Biochemist: The target is a SiaC family regulatory phosphoprotein domain-containing protein from Cytophagales, or possibly one domain of it.

Its sequence is: MENLSIEPSKFSPQVDFDGDTGSLEIKGASFMEHPLEFYDPILAWLDQFAKVPHPKSTLKVHLSYFNSGSSGIIFDIFQLLEEKAAMSPVSIEWHVDPNDEEMLAEGEEFKECFEKLDFNIIQN

The starting minibinder, 70 residues long, is: SKEAEEYAERVTKEFKAQYAELMKLRANPDPTKADRIAIKRLILLLRRQIRLNPGNKRIQPYKDYVNSLQ

The predicted pose of the binder on its target:
């Protein structure tokens, strides 16, 4: 499948998904008023990616902020990847900037919610 | 301020809509897998709003109940 790359904007994160290596990254901030238009191609890509086993898949998430609409979509991404984890190894890296107690709390909430994912909170 | 009041009202409206949907889903005695995922998703979103808005007197009364859900 083709790789997915999206440049960051004022309201949306950078996305770099490599379907050959299983190296997936979302970085920046996500506070679009209507995030589904941005995330629809990302979710479609991940749905196809999840149907094929990989030796290892890693999603790195490094967000300085995300709004309520993005929170639900991030849940959907993790739900899809938790389902893939039953087929082949999947890990999540939730990256937290120094002294960002809110992003730490967000990562811990997602980790608790997805017990079947190898969910790693990375504090810098 | 007017901006803070508008934000609090938007949060309250969104919370109440999500809470109503959650209650509707939980009233079904025979949930599908998709229903269980939607319930899990709504509980996470409601807990987040409660956590992020400690001064919102319209949603804080739901804290103990929402936190007790599974």
């Amino acid at each position: 499948m083709e790789n997915l790359s999206i440049e960051p904007s004022k309201f949306s994160p950078q996305v770099d998904f490599d379907g050959d290596t299983g190296s997936l990254e979302i970085k920046g901030a996500s506070f679009m008023e209507h995030p589904l238009e941005f995330y629809d191609p990302i979710l479609a890509w991940l749905d196809q990616f999840a149907k094929v086993p990989h030796p290892k898949s890693t999603l790195k998430v490094h967000l300085s902020y995300f709004n309520s609409g993005s929170s639900g979509i991030i849940f959907d991404i993790f739900q899809l990847l938790e389902e893939k984890a039953a087929m082949s190894p999947v890990s999540i890296e939730w990256h937290v900037d120094p002294n960002d107690e809110e992003m730490l709390a967000e990562g811990e909430e997602f980790k608790e919610c997805f017990e079947k994912l190898d969910f790693n909170i990375i504090q810098n | 301020s007017k901006e803070a009041e508008e934000y609090a009202e938007r949060v309250t409206k969104e919370f109440k809509a999500q809470y109503a949907e959650l209650m509707k889903l939980r009233a079904n005695p025979d949930p599908t897998k998709a229903d269980r995922i939607a319930i899990k998703r709504l509980i996470l979103l409601l807990r987040r709003q409660i956590r992020l808005n400690p001064g919102n007197k319209r949603i804080q009364p739901y804290k103990d109940y929402v936190n007790s859900l599974q």

Where do they meet?

Structural biologist: At a mostly helical site, where the target's F75, F110 and C113 lie among acidic residues, including D76, E82 and E106. The binder faces it mainly with helix 2. Every structure and outcome here is a computed prediction, with no measurement behind it. Residues we mention from 66 upward are the target's, and lower numbers are the binder's.

Biochemist: Call the best design so far the template, and compare each mutant with it. Does the binder bind better with K33T and R41V?

Structural biologist: No, it is predicted to bind far worse. In the template, K33 only grazes the target's E83, while R41 forms a salt bridge with D76, hydrogen-bonds to the G72 backbone and rests against G72 and F75. The mutant cannot be placed reliably. Losing arginine is the likelier cause, but the swaps come together.

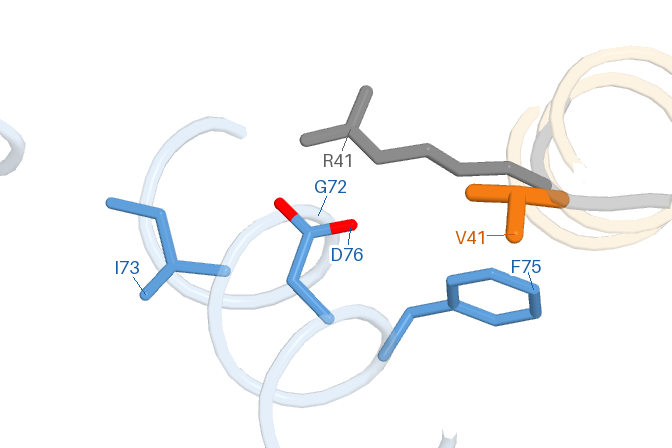
R41V laid onto the earlier design's pose near target G72, F75 and D76, with the old side chain gray, the new one orange and target residues blue. Throughout, dashed lines are the polar contacts of just the one model drawn; only those that persist from model to model count as bonds in the text.

Biochemist: Do R41E and R48H improve complementarity at the interface?

Structural biologist: No, predicted binding worsens sharply. R48, also on helix 2, normally pairs with the target's E106, hydrogen-bonds to the F66 backbone and touches S71. With both arginines replaced, no dependable binding mode emerges. Glutamate at 41 may also repel D76.

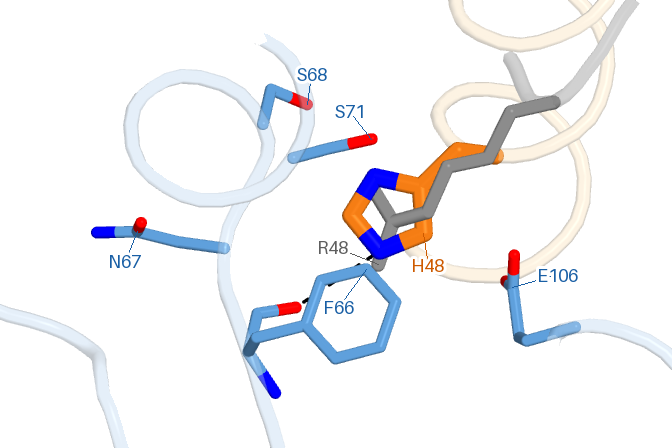
R48H near target F66, S71 and E106.

Biochemist: Does M23E leave binding intact?

Structural biologist: Yes, and it improves it in the prediction. Neither side chain at this helix 1 position keeps in touch with the target, so the contacts don't explain the gain. M23E joins the template.

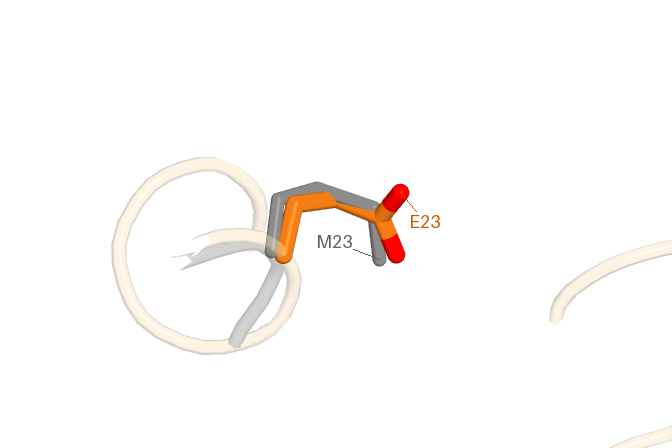
M23E, with no target residue close enough to draw.

Biochemist: Does the R48K mutant bind less or more avidly than the template?

Structural biologist: Less avidly, as modelled. Lysine keeps the E106 salt bridge and hydrogen-bonds to S71, and the binder's L52 settles against E102, but the contacts with F66 disappear. Charge alone seems insufficient: arginine's broad guanidinium group can engage both the acid and the loop backbone.

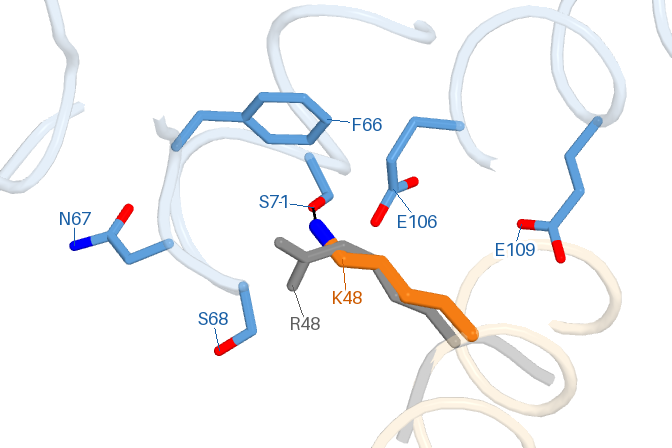
R48K near target F66, S71 and E106.

Biochemist: What happens to affinity when L44F and L52T are introduced?

Structural biologist: Predicted affinity rises. On helix 2, leucine 44 touches the target's F110 and C113, while phenylalanine also reaches F75 and E109. Position 52 stays marginal, and K40 gains a hydrogen bond to Q79. The ring plausibly covers the hydrophobic patch better, though neither swap is tested alone. Both enter the template.

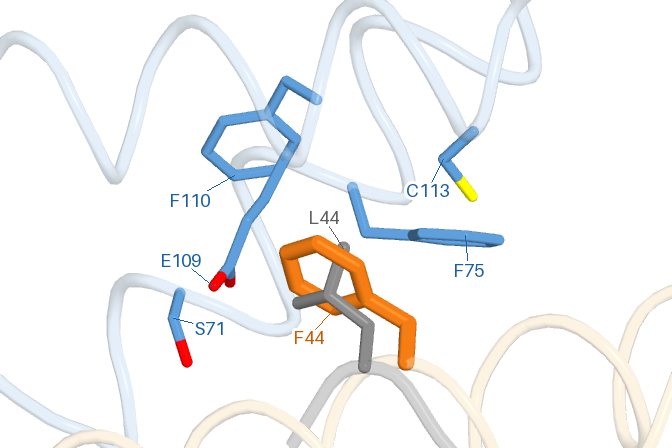
L44F near target F75, E109, F110 and C113.

Biochemist: Does the K40E mutant bind less well than the template?

Structural biologist: Yes, less well, by the prediction. This helix 2 lysine lies along F75, C113 and F114, pairs with E82, and hydrogen-bonds to Q79 and the C113 backbone. Glutamate, shorter and oppositely charged, retains only the F75 contact.

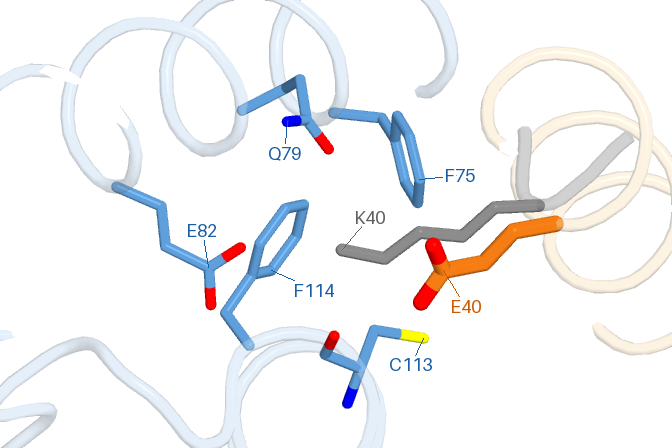
K40E near target F75, Q79, E82 and C113.

Biochemist: Is binding better with R41G and R48A?

Structural biologist: No, it is expected to be far worse. Neither small residue can replace the arginines' salt bridges to D76 and E106 or their hydrogen bonds to the target backbone, and the binder's placement becomes uncertain. Glycine may also loosen the helix.

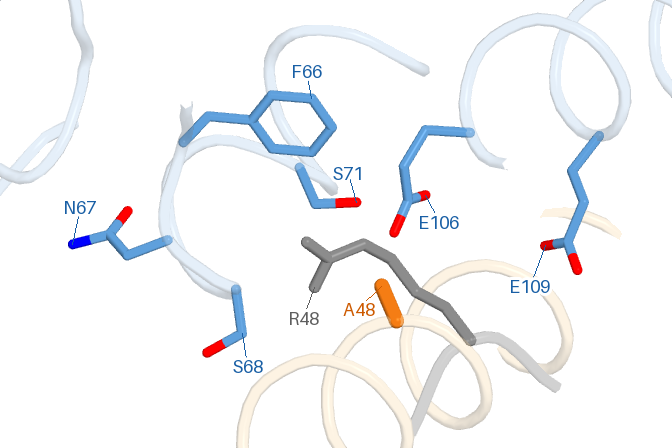
R48A near target F66, S71 and E106.

Biochemist: Do F44I and R51N improve the fit?

Structural biologist: No, computed binding worsens greatly. Isoleucine touches the same target residues as phenylalanine, but asparagine gives up R51's salt bridges from helix 2 to E102, E106 and E109. K40 also loses its bond to Q79, while R47 picks up E109. The lost charge probably matters, although the missing ring may too.

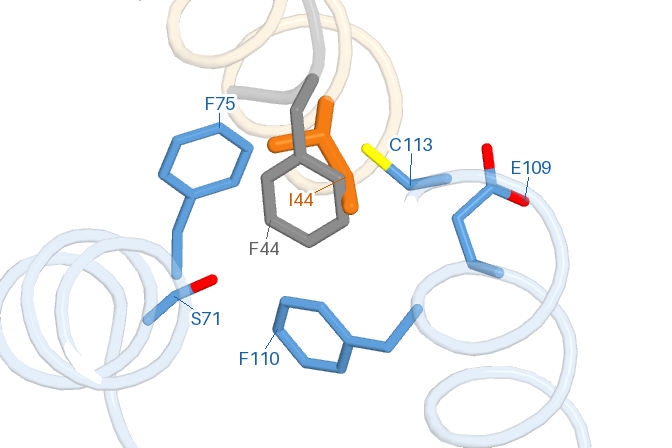
F44I near target F75, E109, F110 and C113.

Biochemist: Does L45E leave binding intact?

Structural biologist: No, it impairs predicted binding. Leucine, on helix 2, sits against the target's S71, whereas glutamate merely brushes G72, and K40 loses its bond to the C113 backbone. An extra acid may be unwelcome against this acidic surface.

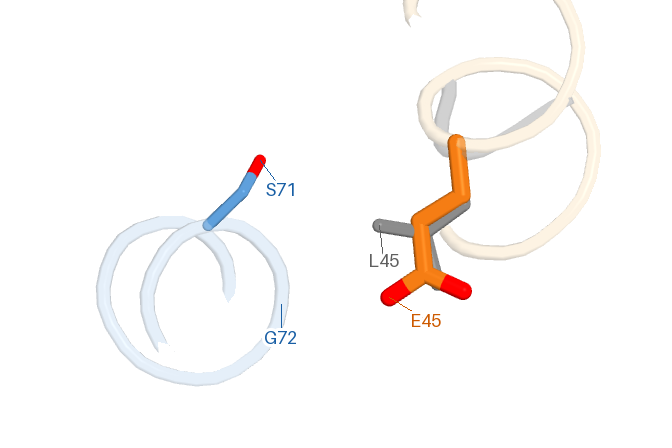
L45E near target S71 and G72.

Biochemist: Is the I37Y mutant a less or more avid binder?

Structural biologist: About equally avid, as modelled. Tyrosine keeps this helix 2 position's contact with Q79 and adds F75 and a hydrogen bond to D76, while F44 reaches S71. However, K40 loses Q79, E82 and F114, so gains and losses may cancel. The template keeps I37.

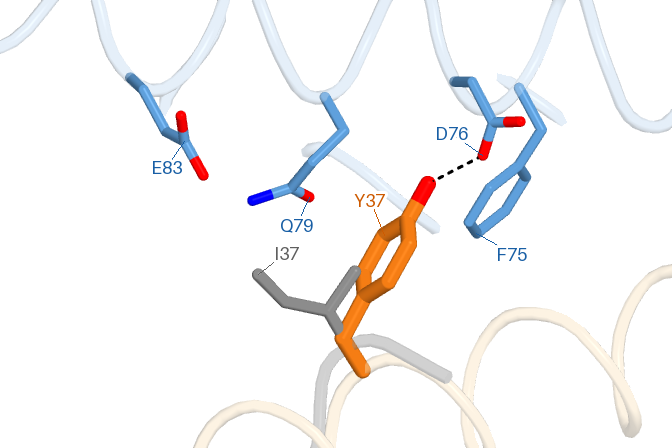
I37Y near target F75, D76 and Q79.

Biochemist: What happens to affinity with E14Q?

Structural biologist: Predicted affinity holds about steady. The hydrogen bond from helix 1 to the target's S68 fades to a glancing contact, suggesting that it contributes little. E14 stays.

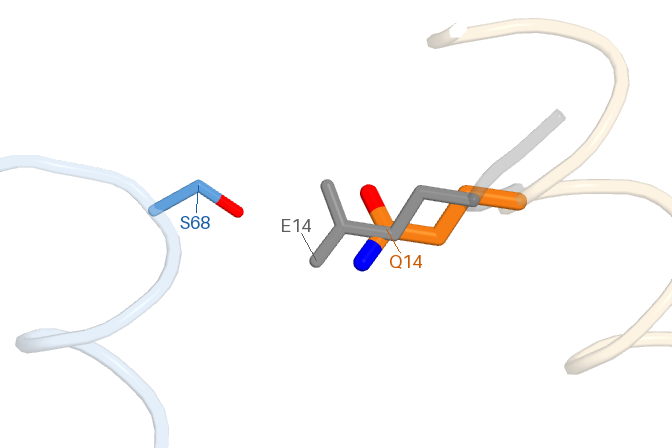
E14Q near target S68.

Biochemist: Does the Q49H mutant bind less well?

Structural biologist: No, about as well in the prediction. Either side chain on helix 2 only skims S68, and a new contact between R51 and the target's A105 brings no evident benefit. The swap isn't kept.

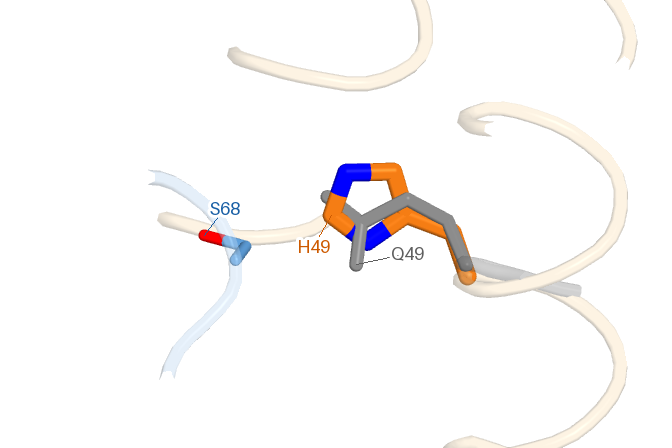
Q49H near target S68.

Biochemist: Does the binder do better with R48E and R51Y?

Structural biologist: No, modelled binding is far worse. Glutamate 48 hydrogen-bonds to S71, but loses F66 and puts a negative charge beside E106. Tyrosine 51 leans on A105 instead of bridging to the target's glutamates. Together they appear to undo the charge matching here.

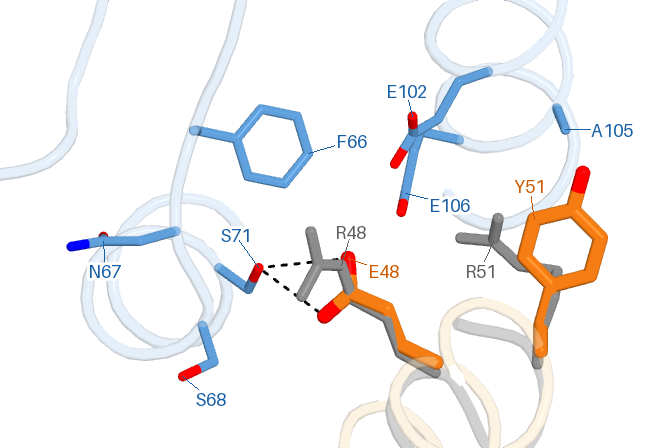
R48E and R51Y near target F66, S71, E102, A105 and E106.

Biochemist: Does K40L improve complementarity?

Structural biologist: No, predicted binding worsens. Leucine scarcely reaches F75 and loses lysine's other contacts, including the E82 salt bridge. As with K40E, this suggests a need for length and a positive tip.

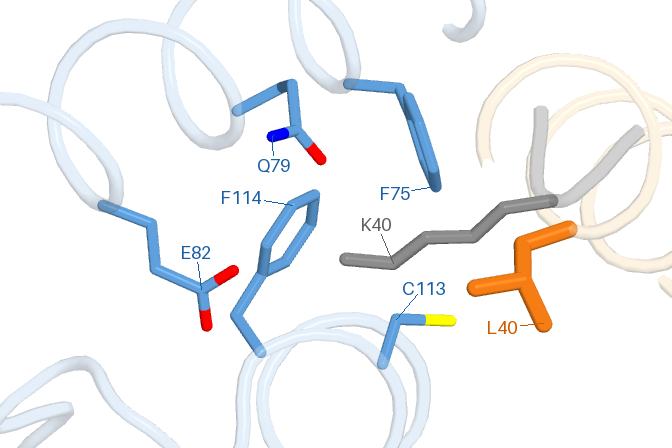
K40L near target F75, E82, C113 and F114.

Biochemist: Does binding stay intact with R41Y?

Structural biologist: No, it is severely impaired in the prediction. Tyrosine still lies against G72 and F75, but loses the D76 salt bridge and the G72 hydrogen bond. K40 and R48 lose their bonds to the target backbone too, and F44 loses E109. K33 now pairs with E83, and R51 rests on A105 and E106, apparently without making up for arginine's polar contacts.

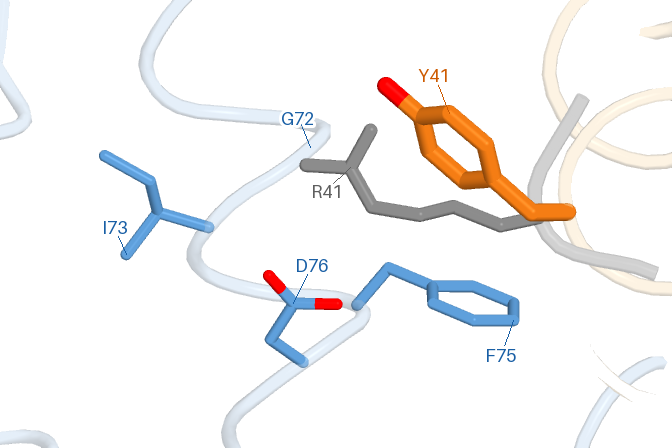
R41Y near target G72, F75 and D76.

Biochemist: Does the F44Y mutant bind less or more avidly?

Structural biologist: More avidly, as computed. Tyrosine keeps phenylalanine's contacts with F75, E109, F110 and C113 and adds S71, although R51 no longer packs against E109. The hydroxyl may extend the ring's fit toward a polar edge, though no hydrogen bond from it is predicted. F44Y joins the template.

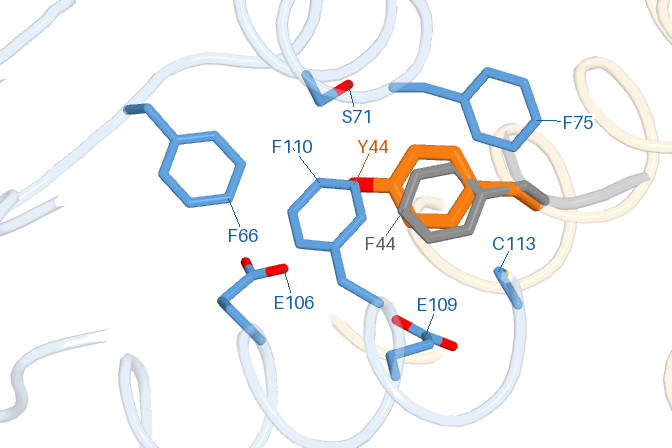
F44Y near target S71, F75, F110 and C113.

Biochemist: What does Y44S do to affinity?

Structural biologist: Predicted affinity falls steeply. Of tyrosine's partners, serine retains only F75, probably leaving the hydrophobic patch poorly covered. New contacts of L45 with S71 and R51 with E109 do not compensate.

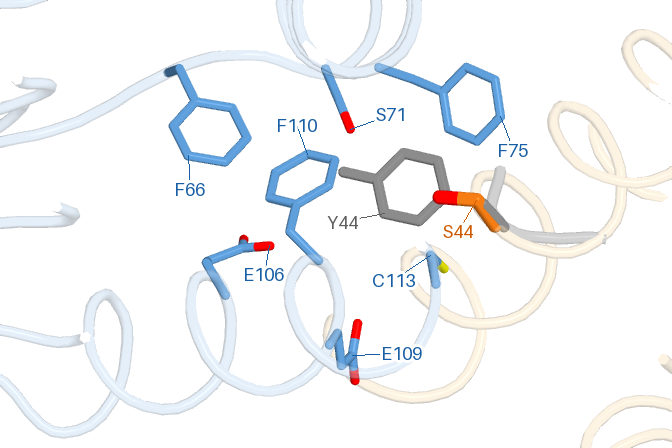
Y44S near target S71, F75, F110 and C113.

Biochemist: Does the mutant with I37K and Y44W bind less well than the template?

Structural biologist: Yes, it is expected to bind far less well. Lysine 37 keeps Q79 and adds a salt bridge to E83, while tryptophan keeps tyrosine's partners except E109. Meanwhile, K40 loses Q79 and F114, and R48 stops packing against E106. The bulkier ring may displace its neighbours, or K37 may disturb K40, but the two swaps can't be separated.

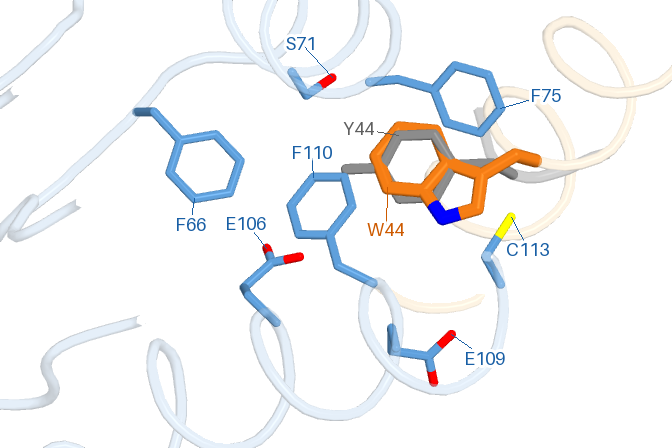
Y44W near target S71, F75, E109 and F110.

Biochemist: Which design comes out best overall?

Structural biologist: The one carrying M23E, L44Y and L52T relative to the start. It is predicted to bind far better than the starting design, with a confidently modelled interface.

Its sequence is: SKEAEEYAERVTKEFKAQYAELEKLRANPDPTKADRIAIKRLIYLLRRQIRTNPGNKRIQPYKDYVNSLQ

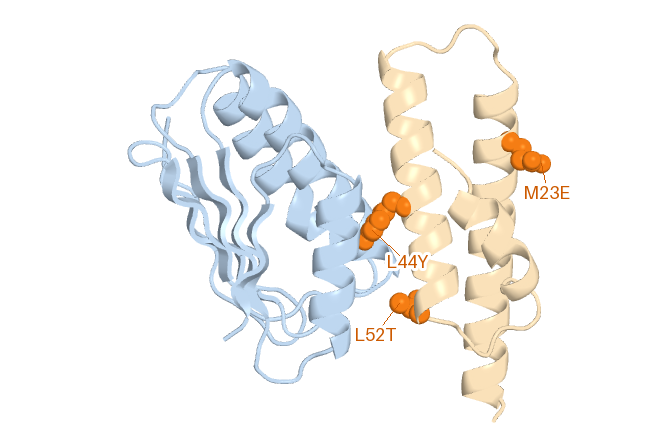
The final complex, with the target pale blue, the binder pale orange and side chains that differ from the start as orange spheres.

Biochemist: So what does this target want from a binder?

Structural biologist: The predictions favor a helix with long, positive side chains around an aromatic ring. K40, R41 and R48 meet the target's E82, D76 and E106 respectively, each also hydrogen-bonding to its backbone, and at 48 arginine outperforms lysine. R51 appears to help by pairing with E106 and E109, though it is never changed alone. At 44, tyrosine does best against F75, F110 and C113. Glutamate at 23 helps for reasons the contacts don't reveal, and positions 14, 37 and 49 tolerate the single swaps tried.

The predictions argue against removing or reversing those positive charges, putting an acid at 45, or shrinking 44 to serine. Isoleucine and tryptophan at 44 are also suspect, though each is seen only alongside another swap.